# Residue replacements in a nanobody designed against pyridoxamine 5'-phosphate oxidase

The target is pyridoxamine 5'-phosphate oxidase from Actinomycetes.

Target sequence: MSVKVDLDRLSGTLADFTFAYLVTVGDDFRAHTVAVSPVLSGGTFDVGPVGNGTRRNTSAHPDVTLVWPPHDPGGHSLIVDGRGRVDGDAVTVTPVGAVLHRPAPT

Starting nanobody (VHH), numbered sequentially along the chain: QVKLEESGGGLVQAGGSLRLSCAASGRFDDVLFIGWFRQTPGKERELVAAIFGRTGGTHYADSVKGRFTISRDNAKSTVYLQMNSLKPEDTAVYYCAALEFFDGERYWGPGTQVTVSS

Predicted starting complex, target first:
Amino acid sequence: MSVKVDLDRLSGTLADFTFAYLVTVGDDFRAHTVAVSPVLSGGTFDVGPVGNGTRRNTSAHPDVTLVWPPHDPGGHSLIVDGRGRVDGDAVTVTPVGAVLHRPAPT
Amino acid sequence: QVKLEESGGGLVQAGGSLRLSCAASGRFDDVLFIGWFRQTPGKERELVAAIFGRTGGTHYADSVKGRFTISRDNAKSTVYLQMNSLKPEDTAVYYCAALEFFDGERYWGPGTQVTVSS
């Protein structure tokens, strides 16, 4: 179940979260996931330095996702889809859409 | 886990068109992308087209760019591949695939045959 989060309200929503995963896709279209501590400034996330594989993926396939896991058990994840850009050894992500997500009951 | 089932394959003359459908069921909101791969005998599956999660970004192999269009109908949980100006080299089994970003697994449909006669 997902609830839309308006992009101009992201900073308030982020107060409930600590760290994130950056999800990128390689040329084989397999997911590559790394832990990051993104900082939102001026509507763009500074993800910080990441490894060569993540940078190659982001350059080749800029559609990326940031996922903040729930702070508390049973809570919502924050998922932000966006466009990634490599700048030196770092990545920035411009958000396109955001949701609060809780897995459907099984 | 998402389950995928393709339809719309068949035999068509060169220059013709087909529209493939990929119906998805199960949990759909954990998917990074849904796309189409194709495989000819003796070769590995190759990406044809993909449509990304919430961004809606699309990606096409160079060999199909301008001829194929991927689209999505979220209300029906269905992804389409419109294939125009078909060539004999487009003959392959076409597989719908989804990538779930929490488990990193690619999930495949059973495939649908597309045959383009000259």

All structures and outcomes here are computed predictions rather than measurements, and real binding may differ.

## 1. T55I

Replacing T55 in CDR2 with isoleucine is predicted to impair binding relative to the starting design. The threonine hydrogen-bonds to target D63 and lies against target D81, G82 and V96, whereas the mutant cannot be placed with confidence. Isoleucine is larger and lacks a hydroxyl, which probably suits these acidic neighbours poorly.

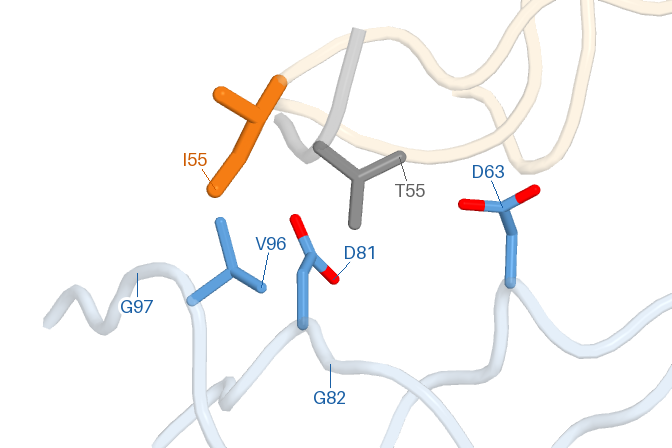
T55I overlaid on the earlier design's pose near target D63, D81 and V96, with the old side chain gray, the new one orange and target residues blue. The close-ups each come from a single predicted structure, whose polar contacts are dashed; the text goes by what most predictions agree on, which may be fewer bonds.

## 2. F33D

With F33D in CDR1, the nanobody is much less likely to bind, by the model. The original ring rests against target F29, and no reliable complex emerges with aspartate. A short, charged side chain presumably offers that aromatic neighbour little nonpolar surface and is costly to shield from water.

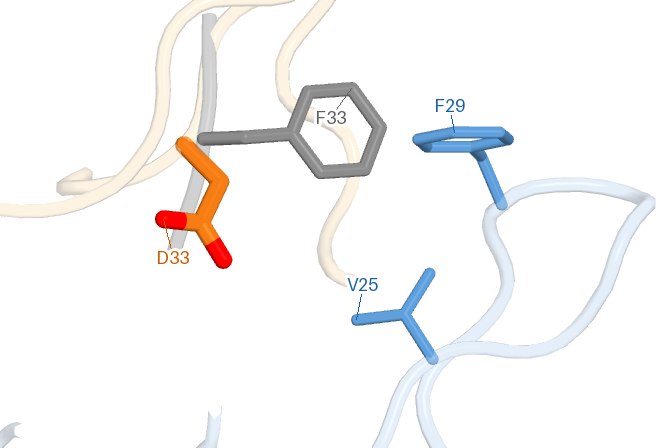
F33D superimposed on the earlier design's pose, beside target V25 and F29.

## 3. F33K

Lysine at the same position, F33K, is expected to enhance affinity. K33 keeps the contact with target F29, reaches target V25 and hydrogen-bonds to target H61. Its long hydrocarbon stem plausibly supplies nonpolar packing while the amine extends to polar surroundings.

The pose also shifts. Binder F37 and A50 meet target F29, and binder L47 meets target D27. Meanwhile, binder R54 gives up a backbone hydrogen bond to target D81 and contact with target V99, and binder T55 leaves target G82. The gain may partly reflect this repositioning. F33K is carried forward.

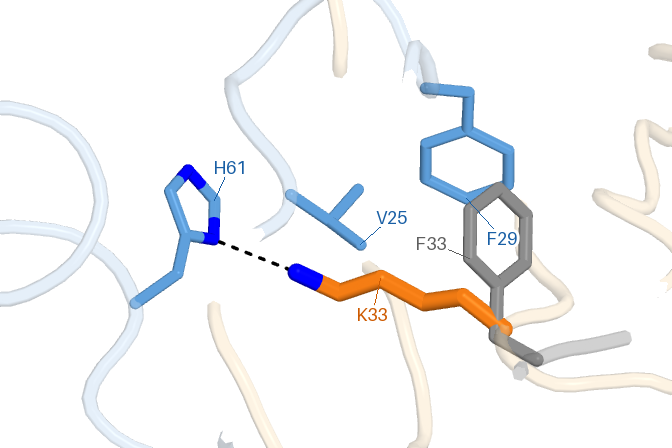
F33K with target V25, F29 and H61.

## 4. F102L

The CDR3 replacement F102L is predicted to diminish binding compared with the best design so far. In that design, F102 sits against target I79 and H101, while leucine only grazes H101. The smaller side chain seems unable to span the same surface.

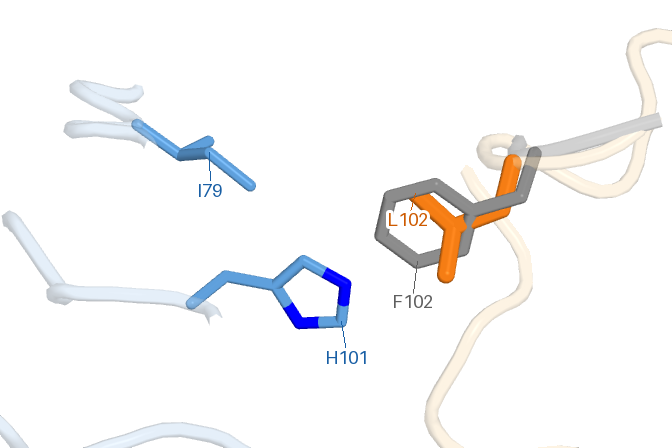
F102L beside target I79 and H101.

## 5. G35P

A large reduction in affinity is expected from G35P in CDR1. The glycine makes only marginal contact with target F29, and the mutant has no dependable pose. Proline restricts the backbone and removes an amide hydrogen, so the cause may lie in the nanobody's own fold.

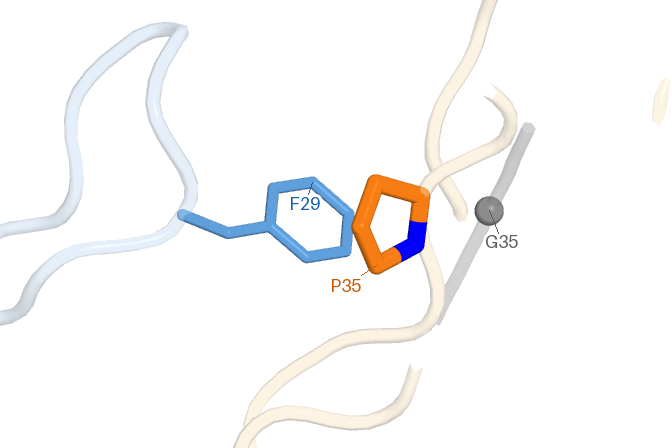
G35P laid onto the earlier design's pose, next to target F29.

## 6. L99F

In CDR3, L99F is predicted to impair binding severely. Leucine touches both V25 and F29 of the target, but phenylalanine retains only V25. Binder F101 gains target V23, while binder L32 loses target V25 and binder T55 loses target D81. The bulkier ring appears to unsettle the surrounding fit.

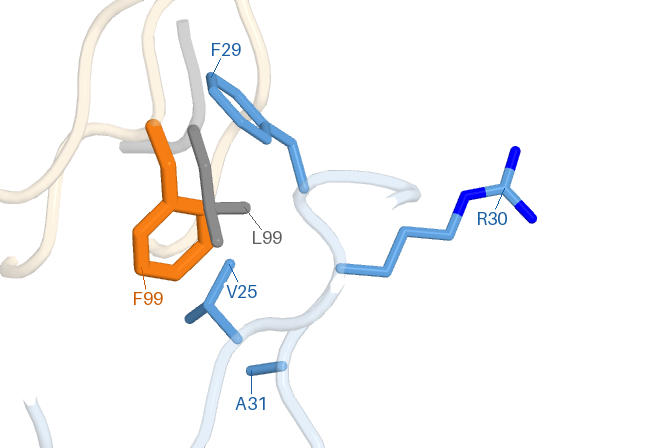
L99F among target V25, F29, R30 and A31.

## 7. A50Y

By the model, the CDR2 mutant A50Y is far less likely to bind. The alanine methyl group lies directly against target F29, and with tyrosine the binding arrangement becomes uncertain. There is probably too little room for a large ring here.

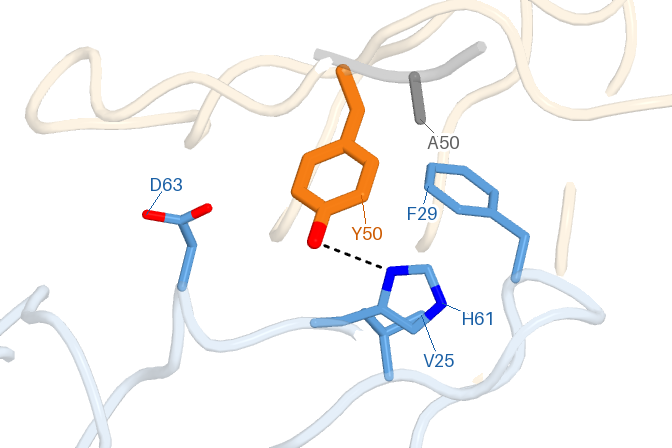
A50Y with target V25, F29, H61 and D63.

## 8. F52L

F52L, also in CDR2, is expected to reduce affinity. Both side chains lie against target D63, so the contacts do not explain the difference. The branched shape of leucine may fit this surface less well.

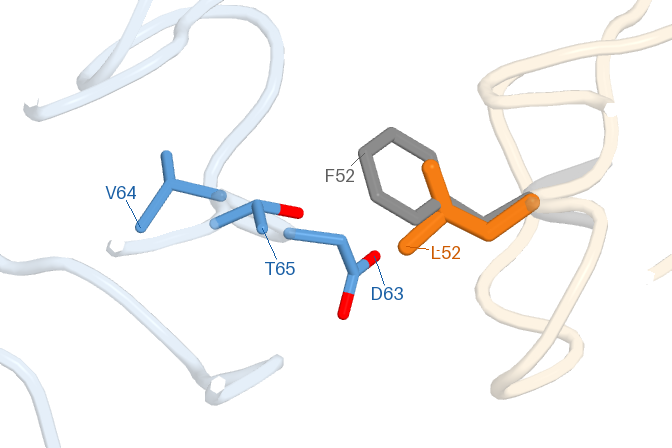
F52L near target D63, V64 and T65.

## 9. A97Y

Introducing A97Y at the base of CDR3 is predicted to diminish binding sharply. Like binder A50, A97 adjoins target F29, and tyrosine again leaves no trustworthy pose. These small residues likely leave the space that the target's ring occupies.

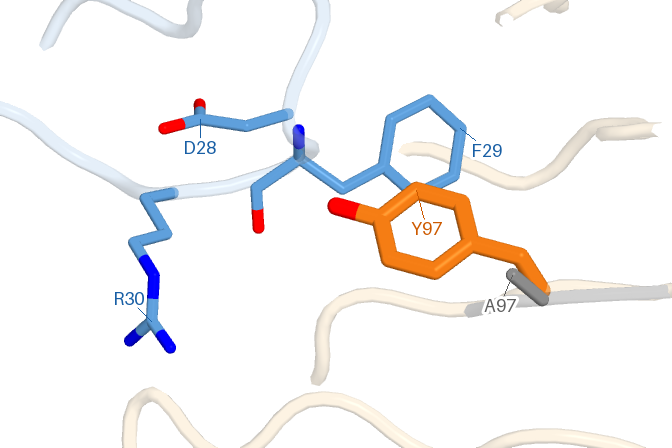
A97Y overlaid on the earlier design's pose, with target D28, F29 and R30.

## 10. L32A

The CDR1 replacement L32A makes binding much less likely, according to the model. Leucine reaches target V25, whereas the alanine mutant cannot be positioned reliably. Trimming the side chain to a methyl group probably removes useful hydrophobic bulk.

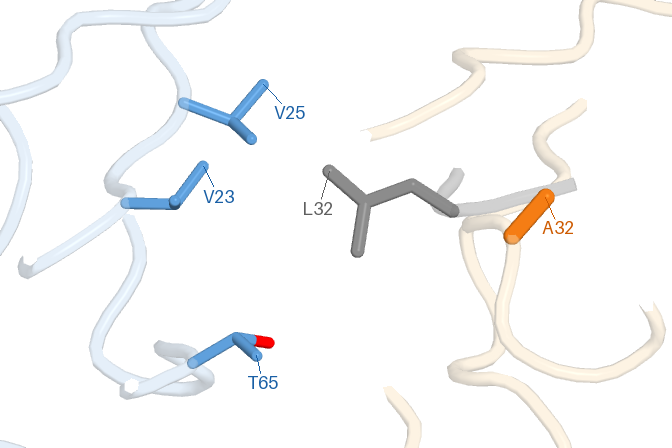
L32A with target V23, V25 and T65.

## 11. L32W

Enlarging the same residue through L32W is predicted to impair binding. Where leucine touches only target V25, tryptophan covers target V23, T24, V25, A31 and T65 and hydrogen-bonds to T65. Binder F52 also gains target D81, and binder F101 gains target V23. These added contacts do not account for the decline, although the position may simply suit a medium-sized side chain.

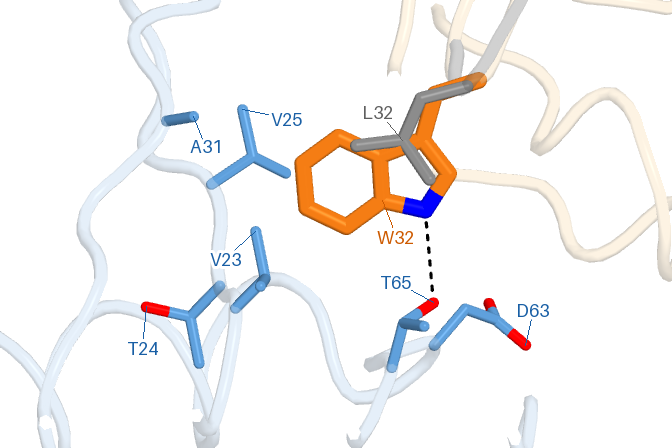
L32W among target V23, T24, V25, A31 and T65.

## 12. F101S

F101S in CDR3 is expected to reduce affinity greatly. Phenylalanine covers T65, V67 and I79 on the target's strands, and the serine mutant yields no convincing complex. A small polar residue is presumably a poor partner for this largely hydrophobic patch.

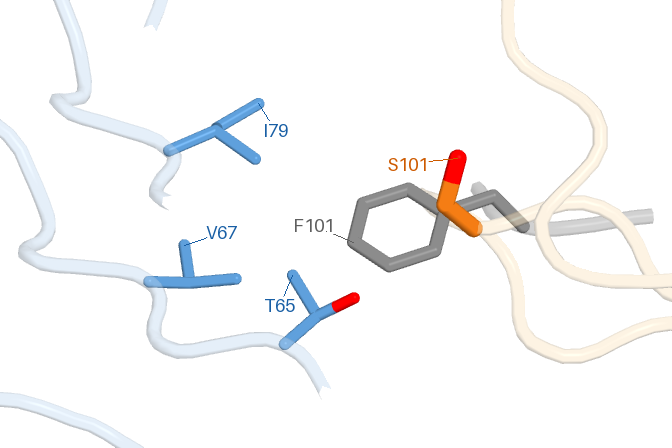
F101S beside target T65, V67 and I79.

## 13. F52M

The CDR2 replacement F52M is predicted to boost binding substantially. Methionine lies against target D63, as phenylalanine does, and binder H59 loses a hydrogen bond to the backbone of target A60, so the contacts leave the gain unexplained. A flexible, unbranched chain may adapt to this surface better than either a rigid ring or leucine. F52M joins F33K in the best design so far.

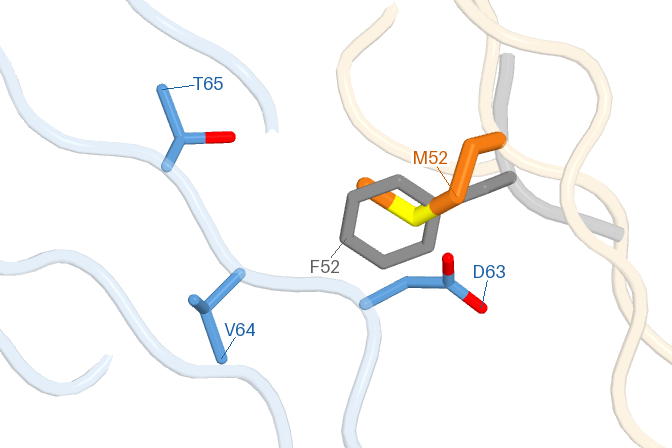
F52M near target D63, V64 and T65.

## 14. F101L

With F101L in CDR3, the nanobody is more likely to bind, by the model. Leucine keeps target V67 and exchanges target T65 and I79 for V23. Binder L32 moves from target V25 to T65, and binder K33 loses its hydrogen bond to target H61, which suggests that this bond is dispensable. Unlike serine, leucine preserves hydrophobic character, and it may sit more comfortably against the valines. The replacement is retained.

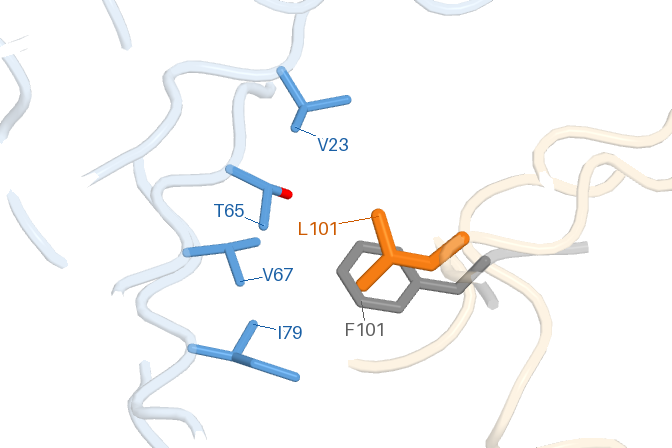
F101L with target V23, T65, V67 and I79.

## 15. R54F

R54F in CDR2 is predicted to impair binding markedly. In the best design so far, arginine forms a salt bridge with target D81 and lies along target I79 and V99. Phenylalanine touches target I79 and H101 but cannot pair with the charge.

Elsewhere, binder D30 gains a hydrogen bond to target H101, while target D81 gains contact with binder M52 and a backbone hydrogen bond from binder T55. Binder K33 loses target V25, and binder L47 loses target D27 and F29. The missing salt bridge and lost packing probably outweigh the additions.

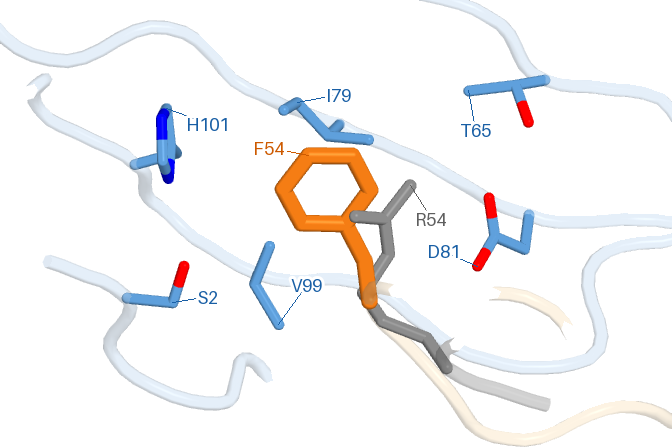
R54F among target I79, D81, V99 and H101.

## 16. G57L

Reduced affinity is expected for the CDR2 mutant G57L. Glycine just brushes target D63, whereas leucine extends to target R83. A nonpolar group may be poorly suited to this charged neighbourhood.

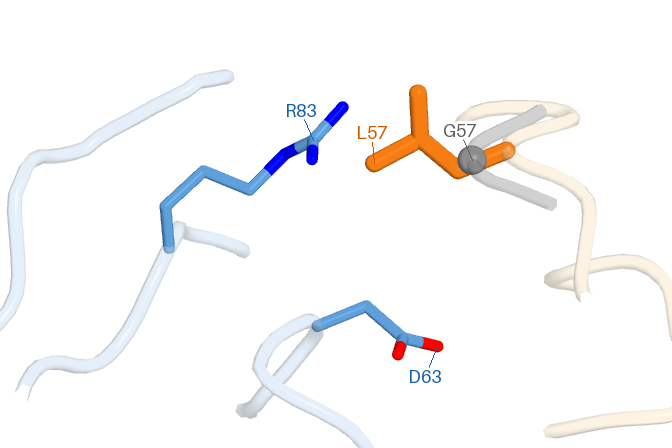
G57L beside target D63 and R83.

## 17. D30L

In CDR1, D30L is predicted to diminish binding. Either residue makes only glancing contact with target H101. Binder K33 regains its hydrogen bond to target H61 and binder L101 reaches target I79, so the contacts offer no clear reason for the loss.

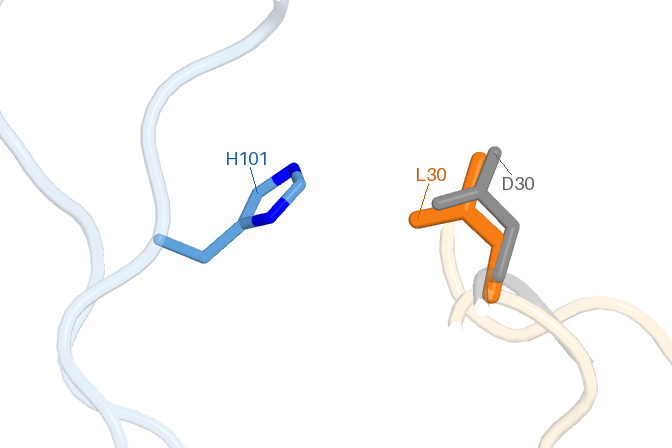
D30L next to target H101.

## 18. G57R

The CDR2 replacement G57R leaves predicted binding essentially unchanged. Where glycine scarcely meets target D63, arginine lies against it and forms a salt bridge, but also contacts the like-charged target R83. Attraction and repulsion may roughly cancel. The replacement is not carried forward.

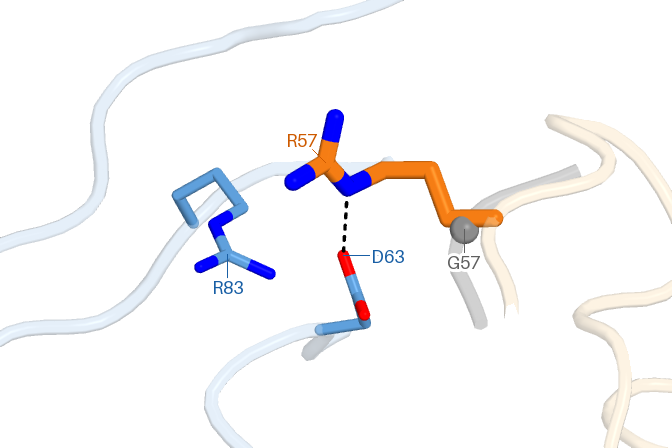
G57R with target D63 and R83.

## Final design

The best design overall carries F33K, F52M and F101L. It has a confidently modelled interface and is predicted to bind far better than the starting nanobody.

Final sequence: QVKLEESGGGLVQAGGSLRLSCAASGRFDDVLKIGWFRQTPGKERELVAAIMGRTGGTHYADSVKGRFTISRDNAKSTVYLQMNSLKPEDTAVYYCAALELFDGERYWGPGTQVTVSS

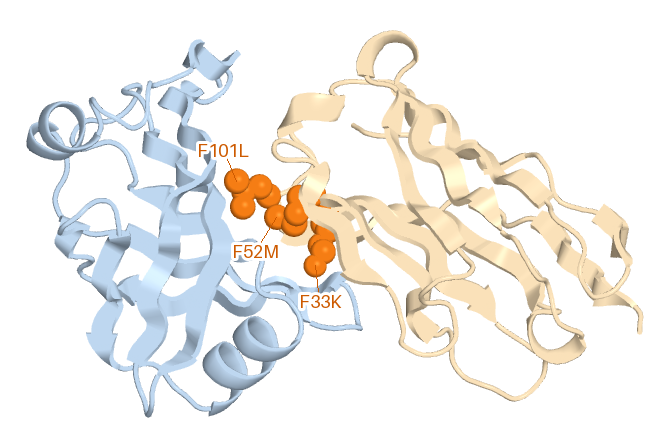
The whole final complex, with the target pale blue, the binder pale orange and the side chains that differ from the start as orange spheres.

## What the predictions favor

The predictions favor a close-fitting enclosure for target F29, formed by binder K33, F37, L47, A50, A97, L99 and R106. Within it, alanine is preferred to tyrosine at positions 50 and 97, and leucine to phenylalanine at 99. Position 33 does best with the long side chain of lysine and poorly with aspartate.

Across the target's strands, hydrophobic residues of matched size are favored: leucine at binder positions 32 and 101, near target V23, T65 and V67, and phenylalanine at 102, against target I79 and H101. Around the acidic target residues D63 and D81, the preferred CDR2 has flexible M52, positively charged R54 and small, polar T55.

The predictions argue against crowding target F29, shrinking binder residue 32 or 101 to a very small side chain, and placing proline at binder position 35. They also disfavor the nonpolar replacements tried at binder positions 30, 54, 55 and 57. Extra contacts alone do not ensure better predicted binding, which appears to depend more on matching each side chain's size, shape and charge to its surroundings.